User: The target is flavin reductase from Alphaproteobacteria.

Target sequence: MQHDTTGDPDLREAFLEGMSRSAASVSVVTTDGPAGRGGVTVSAMTSISVEGARPTMLTCLNASSSALPLVLENKCFCINVLRTGQTEIADVFSSRLPAPGGDKFNAVKTQTMATGAPRLTDALVSFDCRLISAERIGTHHICIGEVAAVITEHEGAPLLYGLRKYLRPEAH

Starting minibinder: DKLKKFKAFAKNLKKDEKLREKVKKDHPKLYDLVEKYKDNPDELTDEILEKYMKELDYQIFGVG

The two are predicted to dock like this:
Amino acid sequence: MQHDTTGDPDLREAFLEGMSRSAASVSVVTTDGPAGRGGVTVSAMTSISVEGARPTMLTCLNASSSALPLVLENKCFCINVLRTGQTEIADVFSSRLPAPGGDKFNAVKTQTMATGAPRLTDALVSFDCRLISAERIGTHHICIGEVAAVITEHEGAPLLYGLRKYLRPEAH
Amino acid sequence: DKLKKFKAFAKNLKKDEKLREKVKKDHPKLYDLVEKYKDNPDELTDEILEKYMKELDYQIFGVG
């Protein structure tokens, strides 16, 4: 039953319930540079355009994430699409699990990309991006990047999140 | 076991000031959860973790 009071609490619950039905791939956004190294799990990412000189992508970063100010200062970020076997990595970079020693990067191996951003070497795909713009909308920033490099693994399946669970794809 | 890892982390947070400062700065919602139970880590239940996880879903897996 849809319930609409002053709009805020009931709409929020309805929105979150609706979003739970929308499965999305799970990625870790990573950065490094003058402001230091950081990373955060996201599901809000998509391509924008492939036409022109270089492709563009976006991801949405929560303003409360410690990774956001690092991305803004470093001017780079790598979007690492996770594999079905990397649920622990997704949990560490989202604080759903504590990282040993308090450093999320203890849980992964990394390789520096062309922008200086680290990729997670076991990720399914890594999109290495230079930050073009970042605009705040409510609790999040839309970070738009120009893709400088892509590393794609030829095997594996993307990790999905939906129905408040990690999911794996199944082909028909 | 997630509950076991959280209980162990809460115990470590009690005795490691450097870890406390890092977690407070870098992971404030995690810090708030485990700080509440640092003196009573066995009081962390699956129900408490489920509530914490549900609150996080919007902030991490919500809209783009």

Every structure and binding effect discussed here is computed rather than measured. What happens with the binder mutations L19S and V63Y?

Advisor: Computed binding stays about the same. L19S puts a small polar residue in helix 2, and V63Y adds an aromatic ring to the C-terminal loop. Neither design can be placed reliably on the target, so contacts offer no explanation. The starting design remains the template for the next variant.

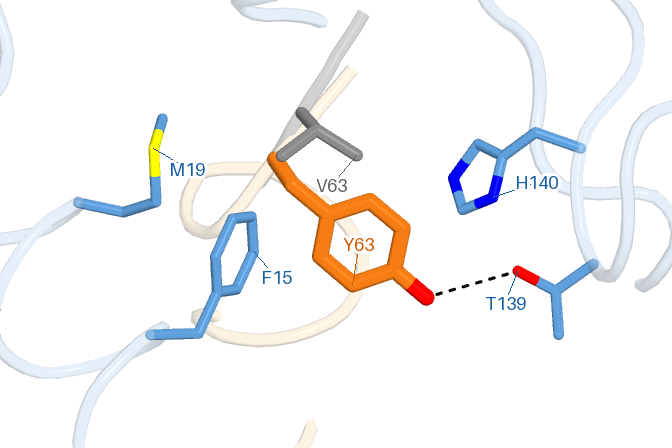
V63Y is shown with the old side chain in gray, the new one in orange, and target residues F15, M19, T139 and H140 in blue. Dashes in these pictures mark polar contacts in a single prediction; a bond that most other predictions lack is treated as absent in the text.

User: What about F6I with L30T?

Advisor: Predicted affinity decreases. Helix 1 loses an aromatic ring, and a leucine in helix 3 becomes smaller and more polar. The binding mode is still uncertain, and this variant alone cannot separate the two effects. The template is unchanged.

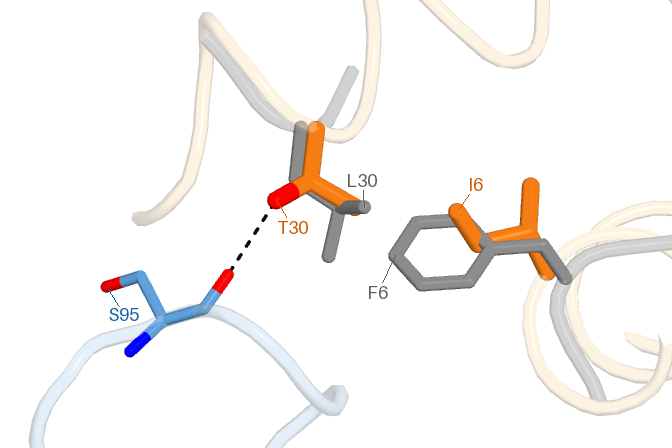
F6I and L30T are shown with target S95, with the old binder laid onto the new pose.

User: And K5E, T45D, Y52F and I60F together?

Advisor: This set is predicted to impair binding and is dropped. It adds negative charge to helix 1 and a loop, and places two phenylalanines in helix 4. Without a dependable model of the complex, the cause stays open.

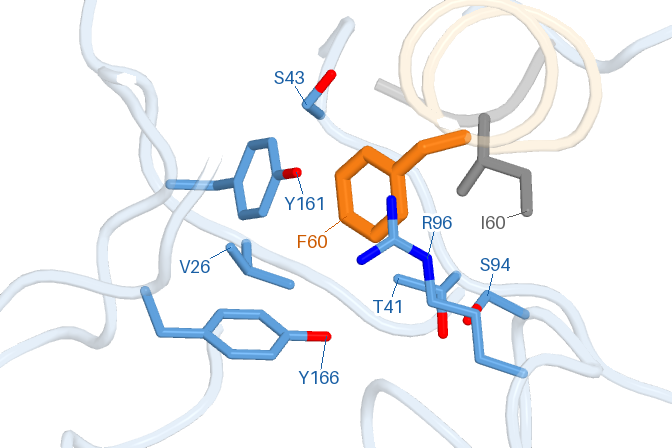
I60F is shown with target residues including T41, S94, R96 and Y161.

User: What does L30T do alone?

Advisor: Computed binding goes up. The binder now takes a defined position, with T30 just grazing target S95, though so faint a contact hardly explains the gain. The result also suggests that F6I is the liability in the earlier pair. L30T enters the template.

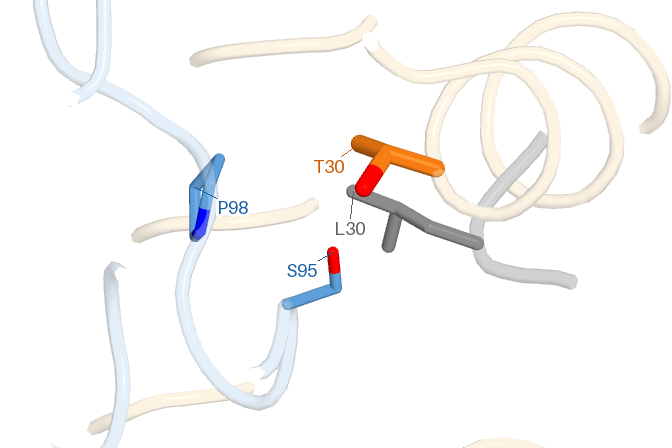
L30T is shown with target S95 and P98.

User: How do K2F, F6M, H27E and K29E fare?

Advisor: Predicted affinity decreases sharply, so the template stays. In the template, K2 forms a salt bridge with target D91, and F6 rests against target R96, L97 and P98. The binder's loop residue H27 hydrogen-bonds to the backbone of target G102, and K29 in helix 3 to target S64. The variant has no reliable placement, plausibly because it disturbs all these contacts at once.

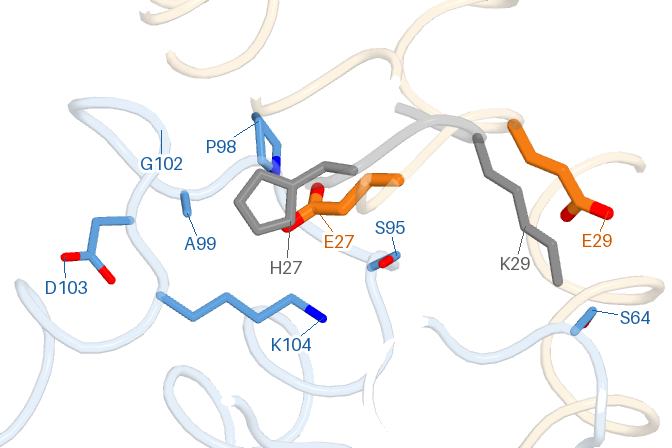
H27E and K29E are shown with target residues including S64, G102, D103 and K104.

User: What about T30Y, D57I, Q59K and F61H?

Advisor: Computed binding goes down steeply, and these mutations are discarded. In the template's helix 4, D57 pairs with target R96 and hydrogen-bonds to target Y161, while F61 lies against target V26 and Y161. Binder T30 and Q59 make only marginal contact. Isoleucine cannot keep the polar bonds of aspartate, and histidine is less hydrophobic than phenylalanine, but the variant's position is too uncertain to assign blame.

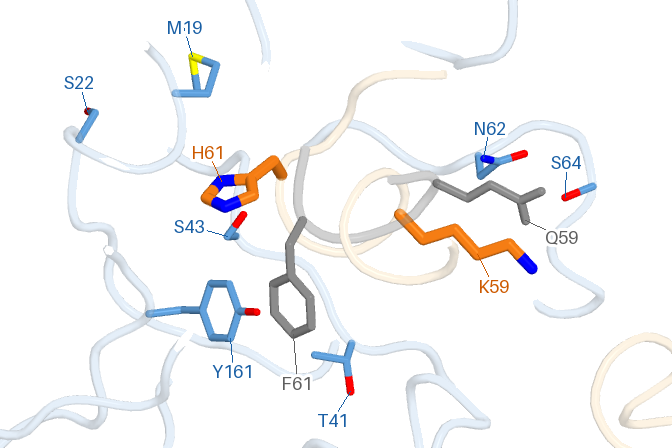
F61H and Q59K are shown with target residues including T41, N62, S64 and Y161.

User: What does G64V do?

Advisor: It is predicted to impair binding. The binder's terminal G64 only brushes target C60, yet with valine the complex is no longer well defined. Glycine's small size or flexibility may matter here, although the contacts do not establish that. G64 stays.

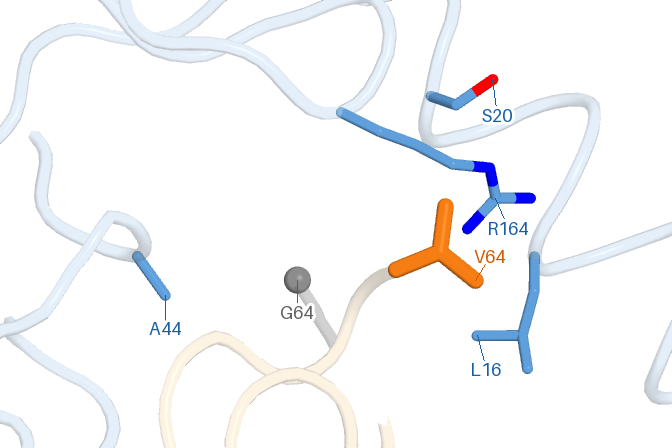
G64V is shown with target L16, S20, A44 and R164, with the variant laid onto the earlier design's pose.

User: And N12D?

Advisor: Predicted affinity increases, and N12D joins the template. Neither residue at this helix 1 position makes lasting contact with the target, so the interface does not explain the gain. The added negative charge might act indirectly, through the binder's own structure.

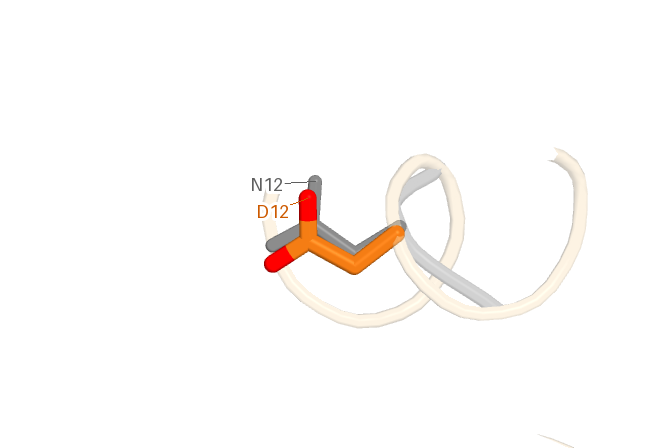
N12D is shown with no target residue close enough to draw.

User: What happens with H27D and V63Y?

Advisor: The pair is predicted to improve binding, and both are kept. Binder D27 gives up histidine's bond to the target G102 backbone, but hydrogen-bonds to target S95 and forms a salt bridge with target K104. Binder Y63 lightly touches target F15 and L16, where valine has no steady partner. Nearby, binder F9 gains contact with target G102, while binder L19 and K22 lose theirs with that loop. The new charge pair is a plausible contributor, though neither mutation is isolated.

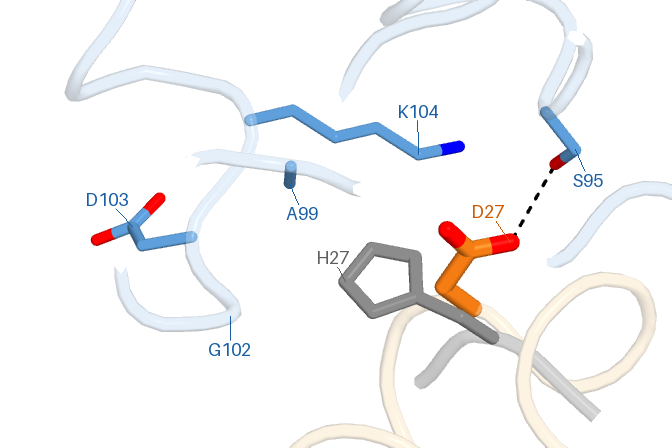
H27D is shown with target S95, A99, G102, D103 and K104.

User: What about D1S, K5R, M53L and I60S?

Advisor: Computed binding goes up, and all four pass into the template. In helix 1, R5 keeps lysine's contact with target P98 and also reaches target L97 and E88, forming a salt bridge with the latter. Binder L53 lies against target R96 as methionine does. Binder S60 loses isoleucine's contacts with target T41 and S94 and only skims R96, while binder position 1 stays unengaged. Arginine's reach may help, but the gain belongs to the set.

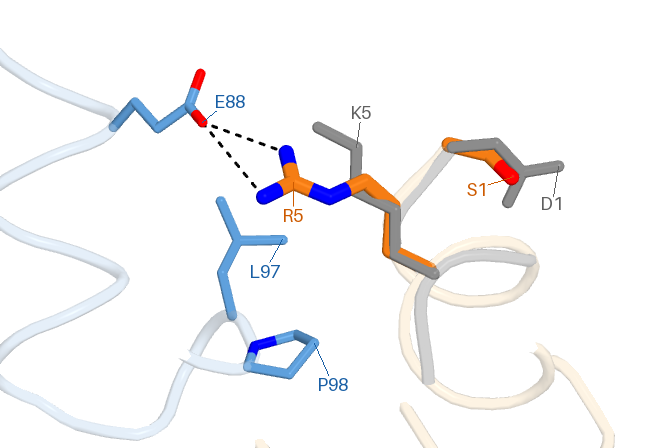
K5R and D1S are shown with target E88, L97 and P98.

User: How about T30Q, L53Q, D57W and F61Q?

Advisor: Predicted affinity decreases, leaving the template as it is. The glutamines add hydrogen bonds to target H140 and the backbone of target S95, R96 and L97, and W57 spreads across target T41, S94, R96, Y161 and Y166. However, the salt bridge from binder D57 disappears, the binder shifts, and its R5, F9 and D27 lose packing contacts. The new interactions apparently fail to repay the disturbance.

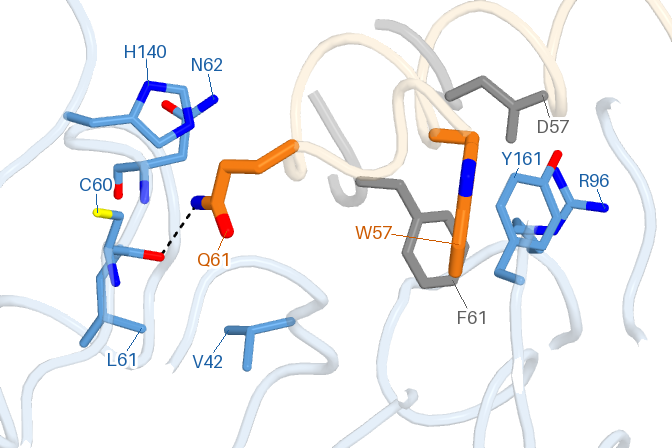
F61Q and D57W are shown with target residues including N62, R96, H140 and Y161.

User: What does F61Y do?

Advisor: Computed binding is essentially unchanged. In this template, F61 only grazes target S43. Tyrosine settles against target N62, but binder Q59 loses its backbone hydrogen bond to that residue, so the effects may cancel. F61 is retained.

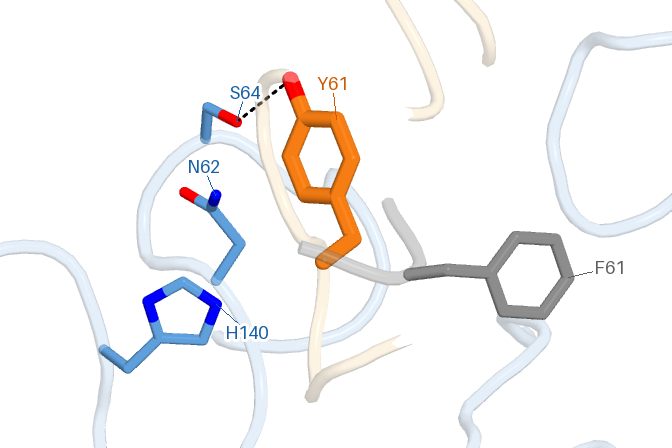
F61Y is shown with target N62, S64 and H140, with the old binder laid onto the new pose.

User: And F6Q?

Advisor: This mutation is predicted to impair binding severely. Binder F6 covers target R96, L97 and P98, whereas glutamine reaches only P98. Hydrogen bonds from binder K29 and Y52 to target S64 and S95 also vanish, and new contacts elsewhere do not compensate. This target loop seems to favor a broad hydrophobic face, so the template keeps F6.

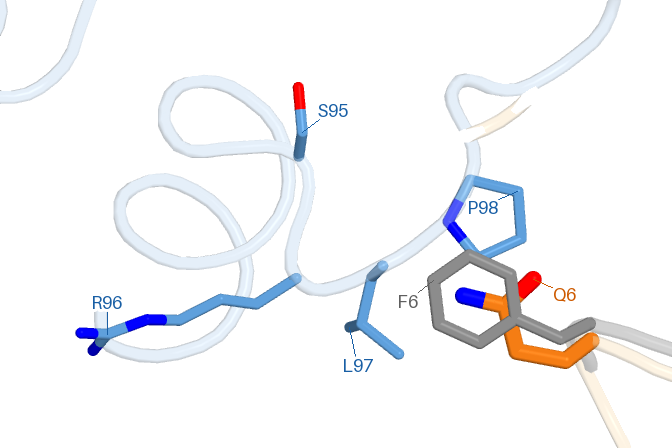
F6Q is shown with target S95, R96, L97 and P98.

User: What happens with R5I, F9M, D57W and Y63L?

Advisor: Computed binding goes down, and none is carried forward. R5I and D57W remove salt bridges to target E88 and R96, with the tryptophan lying instead against target S20, Y161 and R164. Binder M9 keeps contact with target P98 but not G102, and binder L63 makes only glancing contacts. Trading charge pairs for nonpolar surface may be costly, though no single mutation can be blamed.

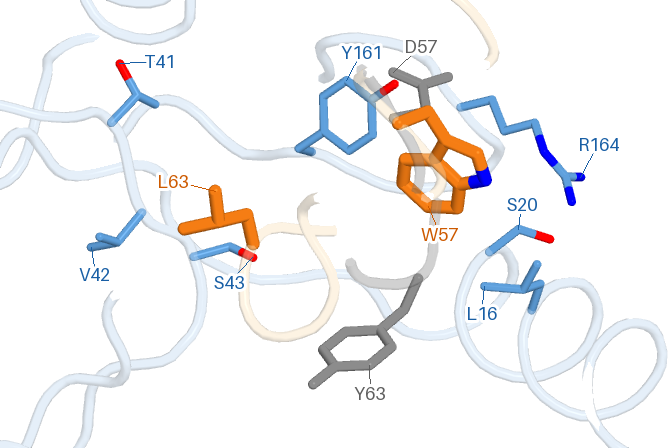
Y63L and D57W are shown with target residues including L16, S20, Y161 and R164, with the old binder laid onto the new pose.

User: What about K29N?

Advisor: Predicted affinity holds roughly level. The shorter asparagine loses the hydrogen bond to target S64 and just reaches target S95. Meanwhile binder D57 gains a salt bridge with target R164, which may offset the loss. The template retains K29.

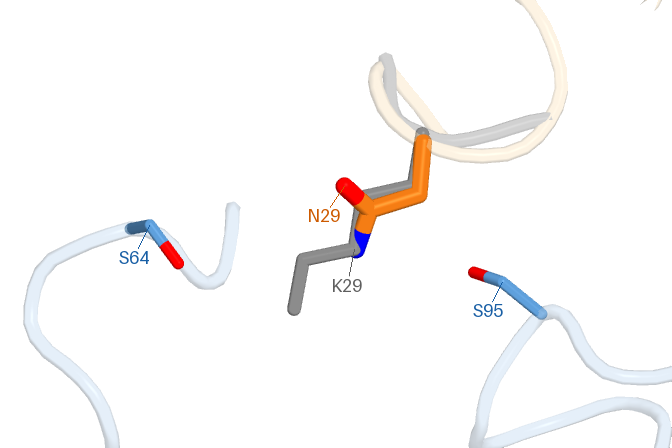
K29N is shown with target S64 and S95.

User: And K2R?

Advisor: There is little change in computed binding. Both residues form a salt bridge from helix 1 to target D91 and lean on target L97. Arginine adds a hydrogen bond to the target R96 backbone without evident benefit, suggesting that either positive side chain serves. K2 stays.

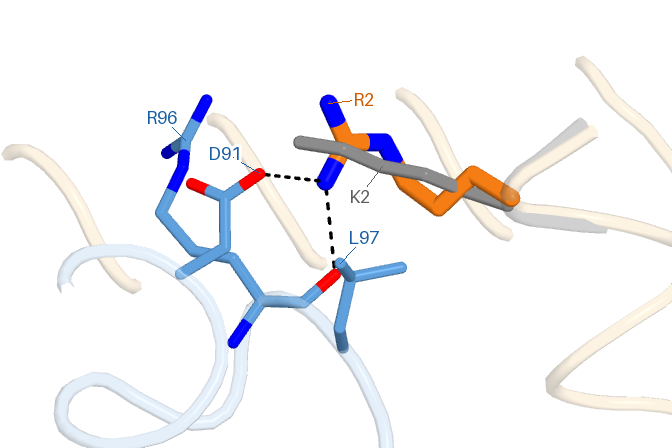
K2R is shown with target D91, R96 and L97.

User: How do F9V, V23T, L56V and D57S fare?

Advisor: Predicted affinity increases, and this variant becomes the template. Binder V9 keeps contact with target P98 but not G102, which T23 in helix 2 brushes just as valine does. Binder V56 touches target S95 as well as R96. Binder S57 replaces aspartate's bonds to target R96 and Y161 with a hydrogen bond to R96. Elsewhere, binder L19 meets target G101 and binder K22 pairs with target D103, while hydrogen bonds to target N62 and S66 are lost. The smaller side chains may together let the binder settle differently against the target's long loop.

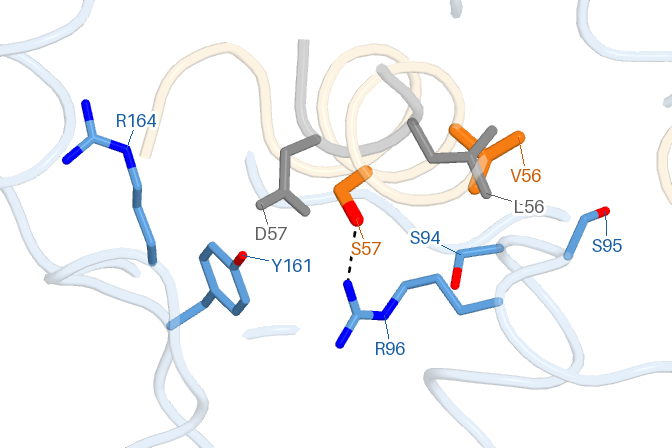
L56V and D57S are shown with target S94, S95, R96, Y161 and R164.

User: What about D26Y, L53A, Y58M and Y63H?

Advisor: Computed binding is about the same, so the template stands. D26Y removes a negative charge from helix 2 near target D103, and binder M58 gains contact with target L16. In exchange, binder A53 no longer reaches target R96, and binder K22 loses its salt bridge. Binder Y63, now nestled against target F15, L16 and M19, becomes a histidine touching only M19. Gains and losses may balance.

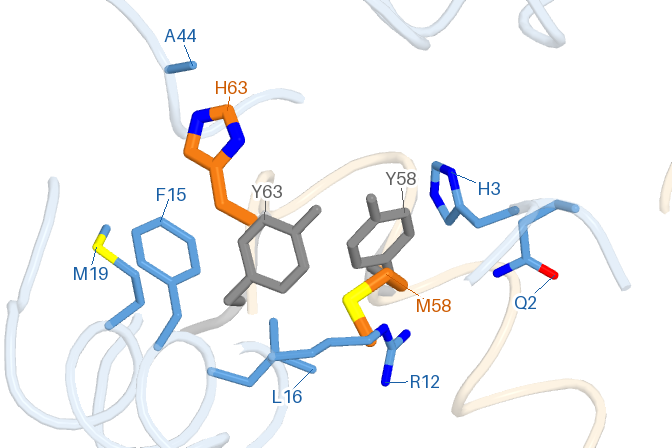
Y63H and Y58M are shown with target residues including F15, L16 and M19.

User: What does F6I do alone?

Advisor: It is predicted to impair binding, and F6 is kept. Like glutamine, isoleucine holds on to target P98 but loses target R96 and L97. Binder R5 also loses contact with P98. Hydrophobicity alone therefore seems insufficient, and the reach and flat shape of the ring probably matter.

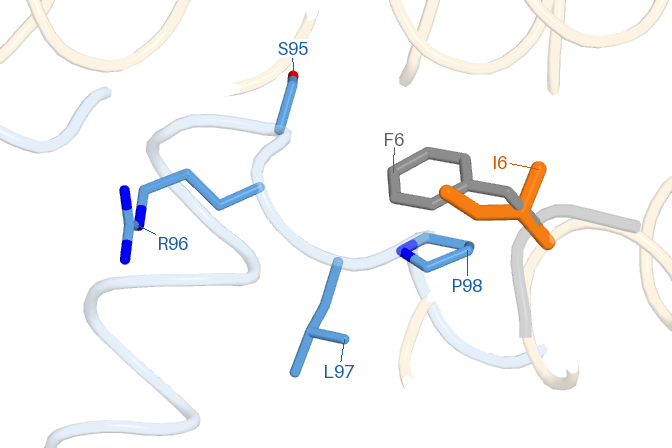
F6I is shown with target S95, R96, L97 and P98.

User: Which design is best overall, and what does this target want from a binder?

Advisor: The best is the current template, whose predicted affinity is far above that of the start and whose interface is modelled with confidence. It carries D1S, K5R, F9V, N12D, V23T, H27D, L30T, M53L, L56V, D57S, I60S and V63Y.

Final sequence: SKLKRFKAVAKDLKKDEKLREKTKKDDPKTYDLVEKYKDNPDELTDEILEKYLKEVSYQSFGYG

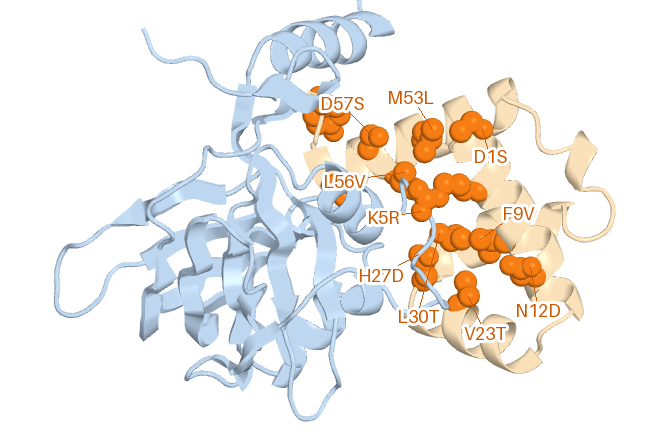
The final complex is shown with the target in pale blue, the binder in pale orange, and side chains that differ from the start as orange spheres.

The predictions favor a binder that surrounds the target loop from S95 to K104. The clearest preference is for phenylalanine at binder position 6, lying across target R96, L97 and P98. Binder R5, V9 and T30 add contact around target P98, and the aliphatic L53 and V56 of the binder rest against target R96. Binder T30 and D12 each raise computed binding as single mutations, although D12 has no steady target partner.

Around this center, the models favor complementary charges: lysine or arginine at binder position 2 for target D91, lysine at 22 for target D103, and aspartate at 27 for target K104. Small polar residues suit binder positions 57 and 60, where serines hydrogen-bond to target R96 and the target T41 backbone. The binder's aromatic F61 covers target V26, T41, Y161 and Y166, and its Y63 covers target F15, L16 and M19. Most of these preferences rest on modelled contacts and grouped mutations, so they are less certain.

The predictions argue against glutamine or isoleucine at binder position 6 and valine at 64. More tentatively, they disfavor bulky hydrophobic residues at 57, since every variant carrying one has lower computed binding, even when that side chain touches more of the target.